Interviewer: The target is a DUF2384 domain-containing protein from Alphaproteobacteria. Its site combines helices and loops with the very end of the chain, and the binder is an antibody Fv.

Target sequence: MQRAVVSLGTRWELTDDEMAVLLGGVSVRTYARWKVGQLGRAGIDTAARMSNLMGIHKALRLLFKDAARGYGWIKRENTTFGGKTALDVMLGGQLTDLMRVRSYLDTVRGAW

Starting heavy and light chains: VH: QVQLQESGPGLVKPSETLSLTCTVSGFSVTSGGWHWVRQAPGKGLEWLGVIVLVSFTEYNTPFTSRLTISVDTSKNQFSLKLSSVTAADTAVYYCARSNQGRDWHWGQGTLVTVSS VL: EIVLTQSPDFQSVTPKEKVTITCRASQSVGSYLHWYQQKPDQSPKLLIKHASTLESGIPSRFSGSGSGTDFTLTINSLEAEDAATYYCQQSLFIPVTFGQGTKLEIK

Backbone model:
């Protein structure tokens, strides 16, 4: 899971600071070590955050044939988020911010 | 039974904005996926875009700069605006609702002609 | 984008004969492949949903088969009223795409 999350951060073109916020209990320094294969233990909160990030990714891959459209989606403004992007919501720093974006996408997948 | 009816001007001048409305009955416009498709005379079907949950929009690549799809929940309608039209935008325009299984119910279609 | 290629583009058929139309997807669409009939000045009419499920109200002479990339619409005993253009549609991925159409005429 950690290797998949690191790959996702690269594909989303996120900084190490942004990824540290999404992962919660992971410092920028620790994330930089993950990027070079120096993996460590993840706490329960970080594991839940990684699971939600992978769920968001899966939902986008099921919606978009072109993966780049899915990767770009998190940076597009959305009226459901009050004109913010999904990334802006996710960077709120709470696990529930990630769950809100995941829940939205899961609902879209079921409706379209 | 969902029913969909397209409405709007049948004639639009080049360079102006084509504006159509789909009036929905039998189902709330806040539920399901709401699509626009067009068919130029003698041509096949071309998907334009979708709106889901009043807020998730996606447009076919050629239309990303010109197309807006929006919802009016108070009127139970969704709309299409296509800017900077040319004669190539002359077509029958259909609205449609995608079901949970992703099969569709279609409106009757409305012809829009782009001409001086 | 998933390209759907139908074959043939056009077919002239004698009534009561069996007609087969194929749709080939450039990548797998699972079973999210639907068949439509369209007559002049009408909206597309759903015939077959999810590759093989006959839509309510459609005559049993219509059937569909296939999954993944290769799909077939069959009309077992063609009626004169079946003269129309037929389209396949994939609805698994955005953008939604349609086949180019197959026009059937009656001899």

How do they meet?

Designer: The structures and the shifts in binding are all computed, not measured. Numbering is sequential along each chain, not an antibody scheme. The target's terminal W112 sits among heavy H35, V52 and R102 and light I94 and V96. Heavy F56 covers a hydrophobic patch around target Y104, and heavy E58 forms salt bridges with target R69 and R76.

Interviewer: What does heavy R102I, in CDR-H3, do?

Designer: Computed binding goes up, and the replacement is kept. The arginine lies against target W112, whereas isoleucine has no lasting contact with the target. Instead, the backbones of heavy G101 and light S91 gain hydrogen bonds to W112, and that of light L92 to target R109. Removing the long, charged side chain may let the target's tail settle against the loops.

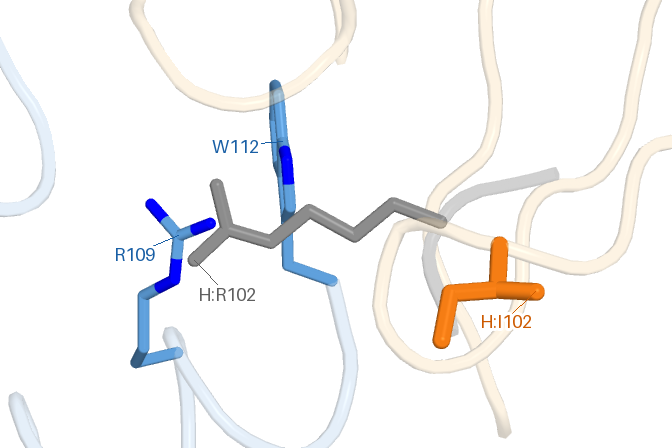
Heavy R102I, with the old side chain in gray, the new one in orange, and target R109 and W112 in blue. Dashes in these pictures mark polar contacts in a single prediction; a bond that most other predictions lack is treated as absent in the text.

Interviewer: And heavy S98H, in the same loop?

Designer: Computed binding goes down from the best design so far. Serine hydrogen-bonds to the backbone of target W112, and histidine keeps that bond while also pressing against the residue. The added contact brings no benefit, perhaps because a ring crowds a space suited to a small hydroxyl.

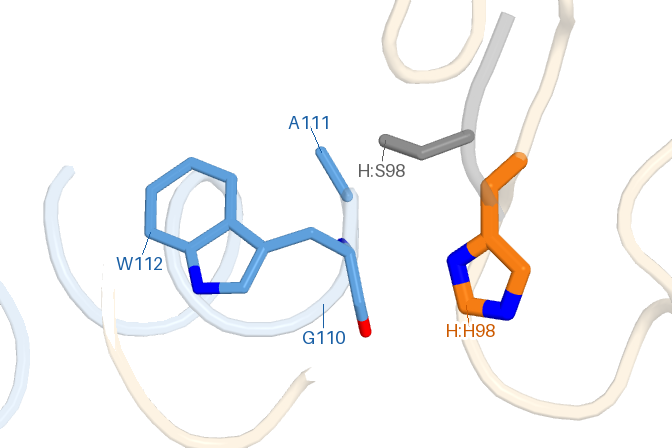
Heavy S98H beside target G110, A111 and W112.

Interviewer: What about heavy S55F + light I94F?

Designer: Computed binding drops sharply. In CDR-H2, heavy S55 hydrogen-bonds to target T80 and Y104, while phenylalanine, lacking a hydroxyl, just rests on target T79 and T80. In CDR-L3, light F94 keeps the isoleucine's contacts and adds packing against target L63, but heavy V50 and light S91 lose their hold on target W112. Lost polar bonds and excess bulk are both plausible causes, and this design cannot separate them.

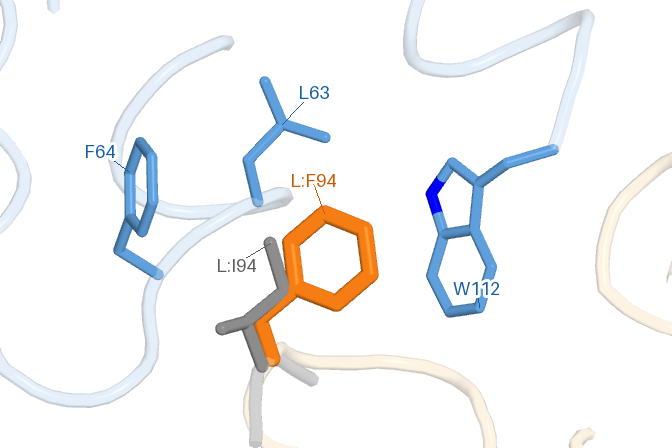
Light I94F with target L63, F64 and W112.

Interviewer: How does heavy H35F, in CDR-H1, fare?

Designer: It lowers computed binding. Either ring lies against target W112, but with phenylalanine, heavy S98 loses its bond to that residue's backbone and light I94 leaves target F64, although heavy Q100 gains contact with target G110. The smaller, polar histidine may hold its neighbors in a better arrangement.

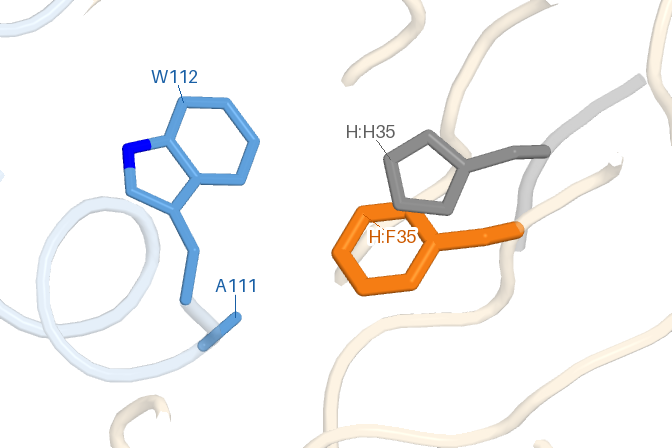
Heavy H35F next to target A111 and W112.

Interviewer: What happens with light S91R + light I94L?

Designer: Computed binding goes down. Light 91 bonds to target W112 through its backbone, and arginine preserves that. Leucine at light 94 still meets W112 but gives up the isoleucine's backbone bond with target L63 and its contact with target F64. Several heavy-chain contacts also shift around W112. Isoleucine's branching near the backbone may matter, though the arginine could share the blame.

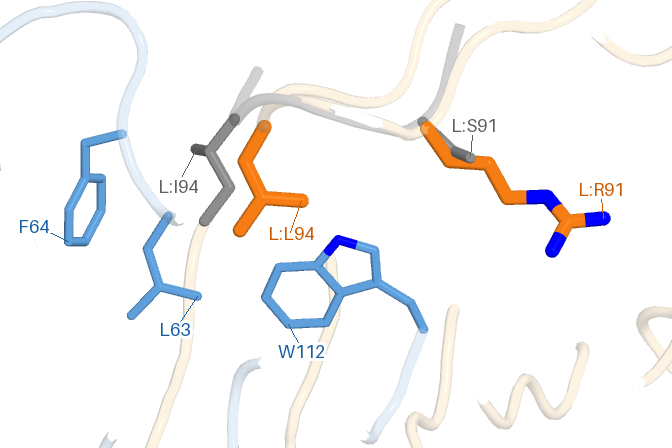
Light S91R + light I94L with target L63, F64 and W112.

Interviewer: And heavy F56Q, in CDR-H2?

Designer: Computed binding falls a long way. The phenylalanine nestles among target L63, F64, W73, Y104 and V108, and its backbone bonds to Y104. The glutamine design cannot be placed reliably on the target, so its contacts are unknown. A flexible, polar amide is probably a poor substitute for a ring in such hydrophobic surroundings.

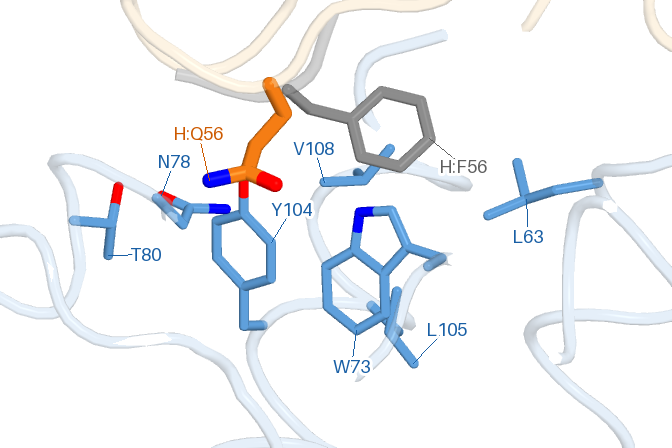
Heavy F56Q laid onto the earlier design's pose, with target L63, W73, N78, T80, Y104, L105 and V108.

Interviewer: What comes of heavy S98N + heavy Q100G?

Designer: The pair sends computed binding down. Asparagine retains the serine's bond to target W112 and leans on target A111 and W112. Glycine makes a backbone bond with target G110, which the glutamine only grazes. Other contacts appear, but heavy E58 loses its salt bridge to target R76, heavy Y59 its bond to target R69, and heavy L53 its contact with target V108. Gains at the tail seem to cost contacts elsewhere.

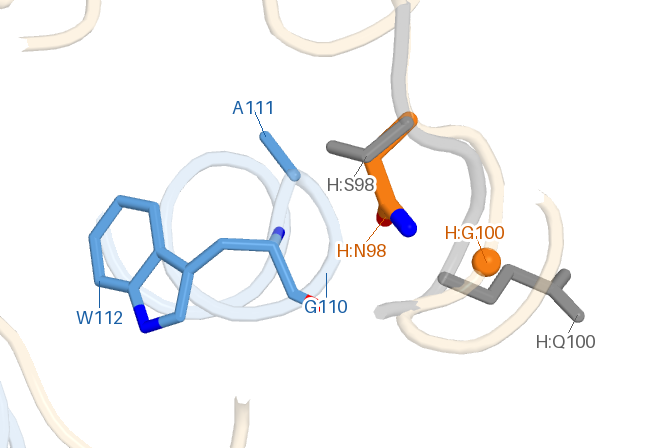
Heavy S98N + heavy Q100G near target G110, A111 and W112, with the old binder laid onto the new pose.

Interviewer: And heavy S98N alone?

Designer: Computed binding goes down here too. Asparagine again keeps the hydrogen bond and adds contact with target A111 and W112, so the glycine is not needed for a loss. As with histidine, the likely lesson is that this position has little room. The best design so far still carries only heavy R102I.

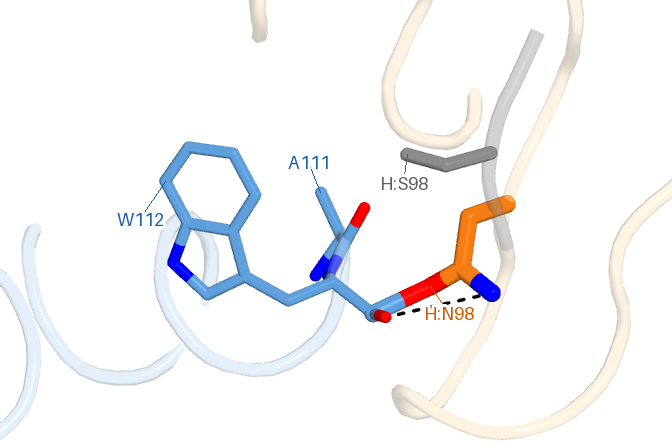
Heavy S98N beside target A111 and W112.

Interviewer: What about heavy V52I + heavy T57I, in CDR-H2?

Designer: Computed binding rises, and both replacements carry forward. Heavy 52 lies against target V108 and W112 before and after, and heavy 57 only brushes target R76 in either form. The extra carbon at 52 may fill the hydrophobic space more snugly, but the contacts show no clear cause, and neither replacement can take sole credit.

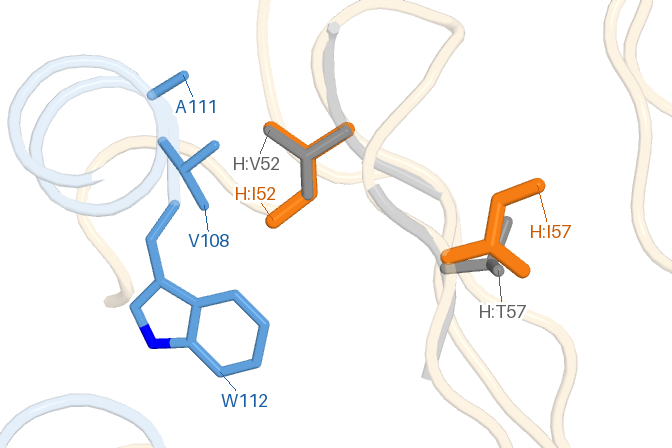
Heavy V52I + heavy T57I with target V108, A111 and W112.

Interviewer: How does heavy S98W + light F93Q compare with that?

Designer: Computed binding goes down steeply. Tryptophan loses the serine's bond to target W112 and hardly reaches the tail, while the backbone bonds from heavy G33 to target A111 and heavy G101 to target W112 vanish. At light 93, glutamine stays against target K65 and bonds to the backbone of target R61, but loses the ring's contact with target L62. Either replacement could be costly.

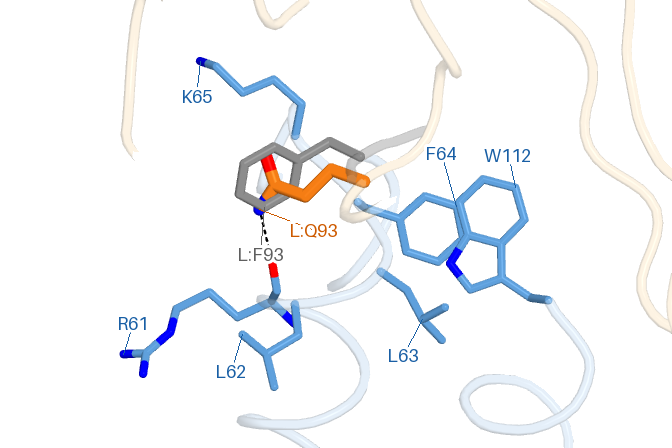
Light F93Q with target R61, L62, L63, F64, K65 and W112.

Interviewer: What does light F93M do?

Designer: Computed binding stays about level, and the replacement is not kept. Phenylalanine touches target L62 and K65, methionine only K65. A flexible nonpolar side chain apparently serves about as well, which suggests the L62 contact is not essential.

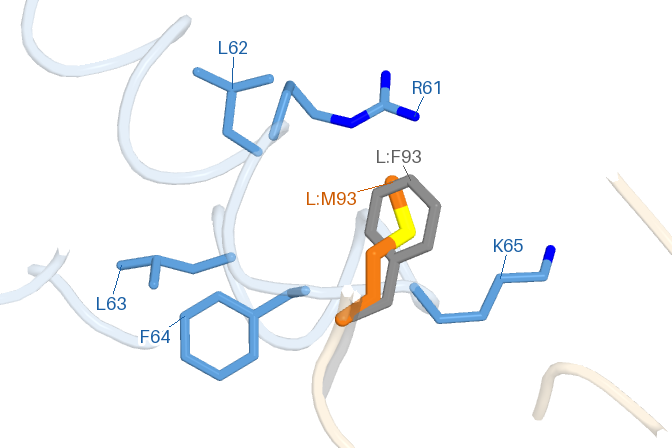
Light F93M alongside target R61, L62, L63, F64 and K65.

Interviewer: And light V96I, further along CDR-L3?

Designer: That takes computed binding down. Valine and isoleucine both sit against target W112, so the contacts do not explain it. This side of the tryptophan may have no space for another carbon.

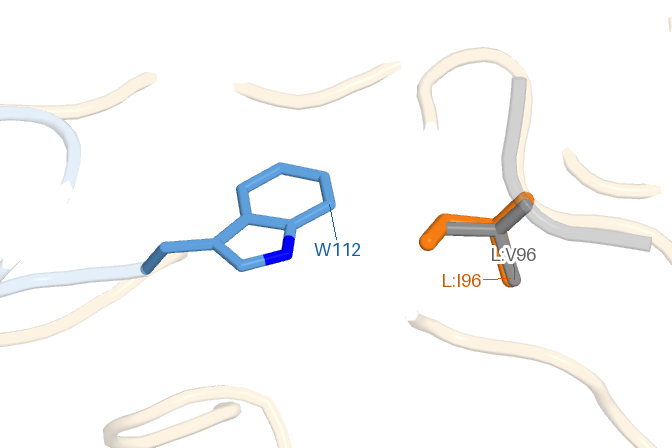
Light V96I next to target W112.

Interviewer: What happens with light F93Y?

Designer: Computed binding goes up, making this the best design so far. Tyrosine keeps the phenylalanine's contacts with target L62 and K65 and also reaches target F64, while heavy L53 gains contact with target A111. No hydrogen bond appears for the new hydroxyl, so the benefit may come from how the ring is seated.

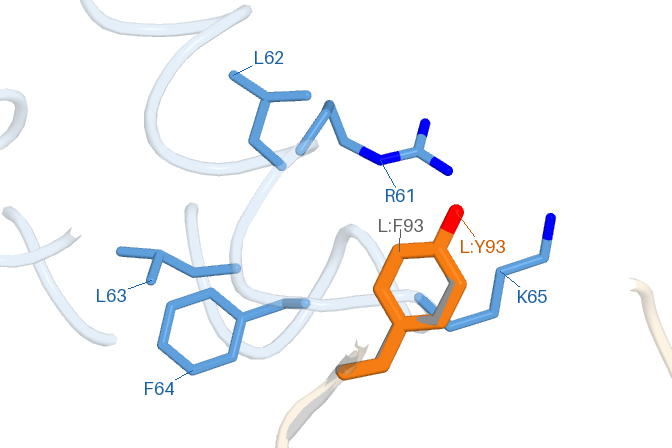
Light F93Y alongside target R61, L62, L63, F64 and K65.

Interviewer: How about heavy Q100R?

Designer: Computed binding is essentially unchanged, so glutamine stays. In the best design so far, it hydrogen-bonds to the backbone of target G110, whereas arginine only skims target G110, A111 and W112. That bond seems to contribute little.

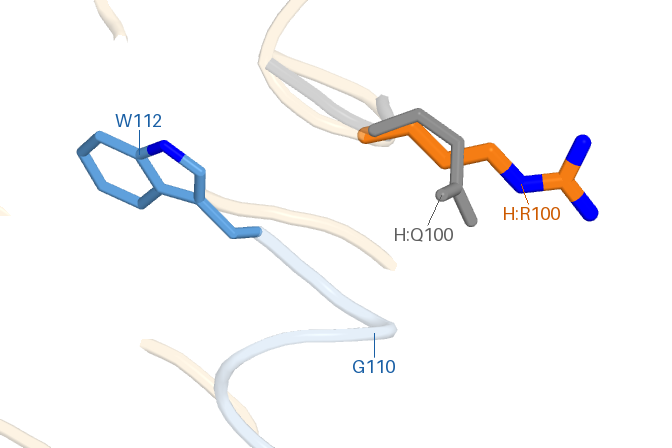
Heavy Q100R near target G110 and W112.

Interviewer: And light I94V?

Designer: Computed binding goes down by a large margin. Valine keeps the backbone bond with target L63 and still touches target F64 and W112, but heavy H35 loses contact with W112 and heavy L53 with target A111. The isoleucine's extra carbon may help wedge the target's tail against the heavy chain.

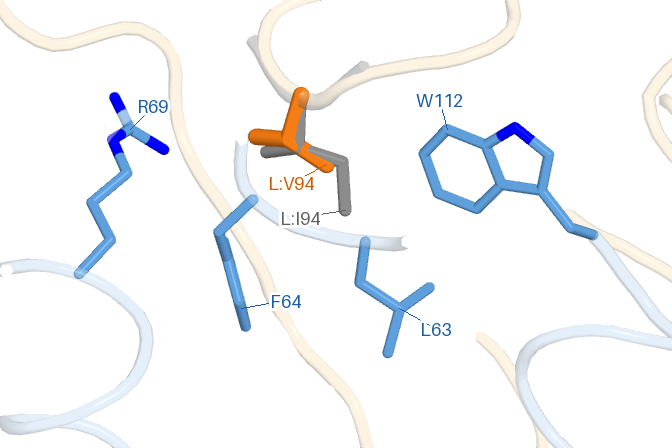
Light I94V with target L63, F64, R69 and W112.

Interviewer: What does heavy G33A + light P95S give?

Designer: Lower computed binding. In CDR-H1, alanine touches target W112 but loses the glycine's backbone bond with target A111. Light P95 has only a glancing contact with target R69, and serine makes none that persists. Heavy Q100 gains a backbone bond to W112, while heavy S98 and light S91 lose their bonds to it. The added methyl may displace the tail, or losing proline may loosen CDR-L3.

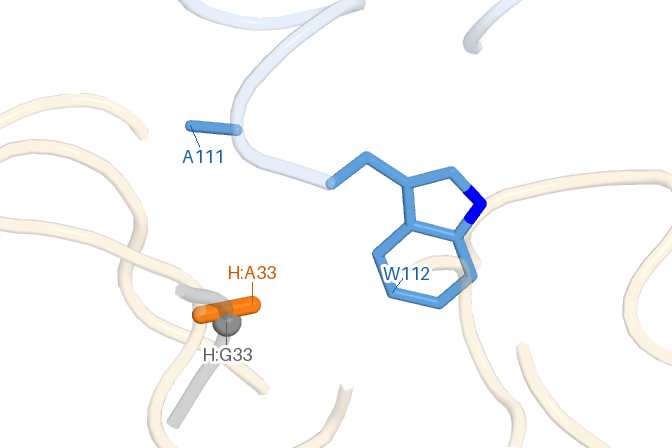
Heavy G33A beside target A111 and W112.

Interviewer: Which design comes out best overall?

Designer: The one carrying heavy V52I + heavy T57I + heavy R102I + light F93Y. Its computed binding is far above that of the starting design, and its interface is predicted with confidence.

Its sequences: VH: QVQLQESGPGLVKPSETLSLTCTVSGFSVTSGGWHWVRQAPGKGLEWLGVIILVSFIEYNTPFTSRLTISVDTSKNQFSLKLSSVTAADTAVYYCARSNQGIDWHWGQGTLVTVSS VL: EIVLTQSPDFQSVTPKEKVTITCRASQSVGSYLHWYQQKPDQSPKLLIKHASTLESGIPSRFSGSGSGTDFTLTINSLEAEDAATYYCQQSLYIPVTFGQGTKLEIK

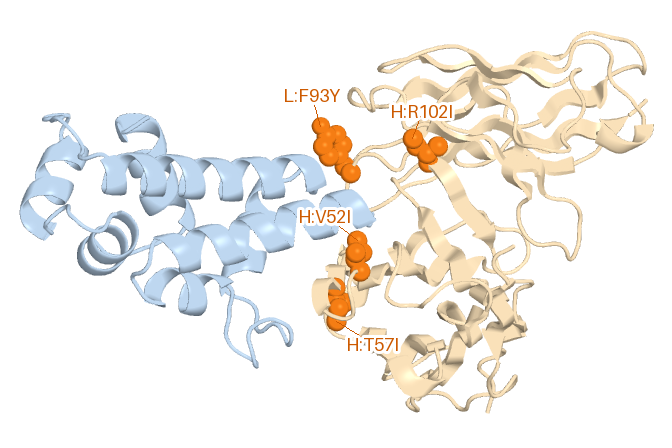
The whole final complex, with the target in pale blue, the binder in pale orange, and side chains that differ from the start as orange spheres.

Interviewer: So what does this target want from a binder?

Designer: The predictions favor a closely fitted pocket for target W112, lined by heavy H35, V50 and I52 and light I94 and V96. Size matters in both directions, since trimming light 94 and enlarging light 96 each lower computed binding. They also favor hydrogen bonds along the target's tail, with a small serine at heavy 98, probably glycine at heavy 33, and isoleucine over arginine at heavy 102.

Beyond the tail, they favor an aromatic ring at heavy 56 for the hydrophobic patch and tyrosine at light 93 against target L62, F64 and K65. The best design also retains the hydroxyl of heavy S55 and the acidic heavy E58 facing target R69 and R76, though neither is tested alone. The things to avoid are a polar amide at heavy 56, phenylalanine at heavy 35 and larger side chains at heavy 98, where even added contact comes with weaker predicted binding.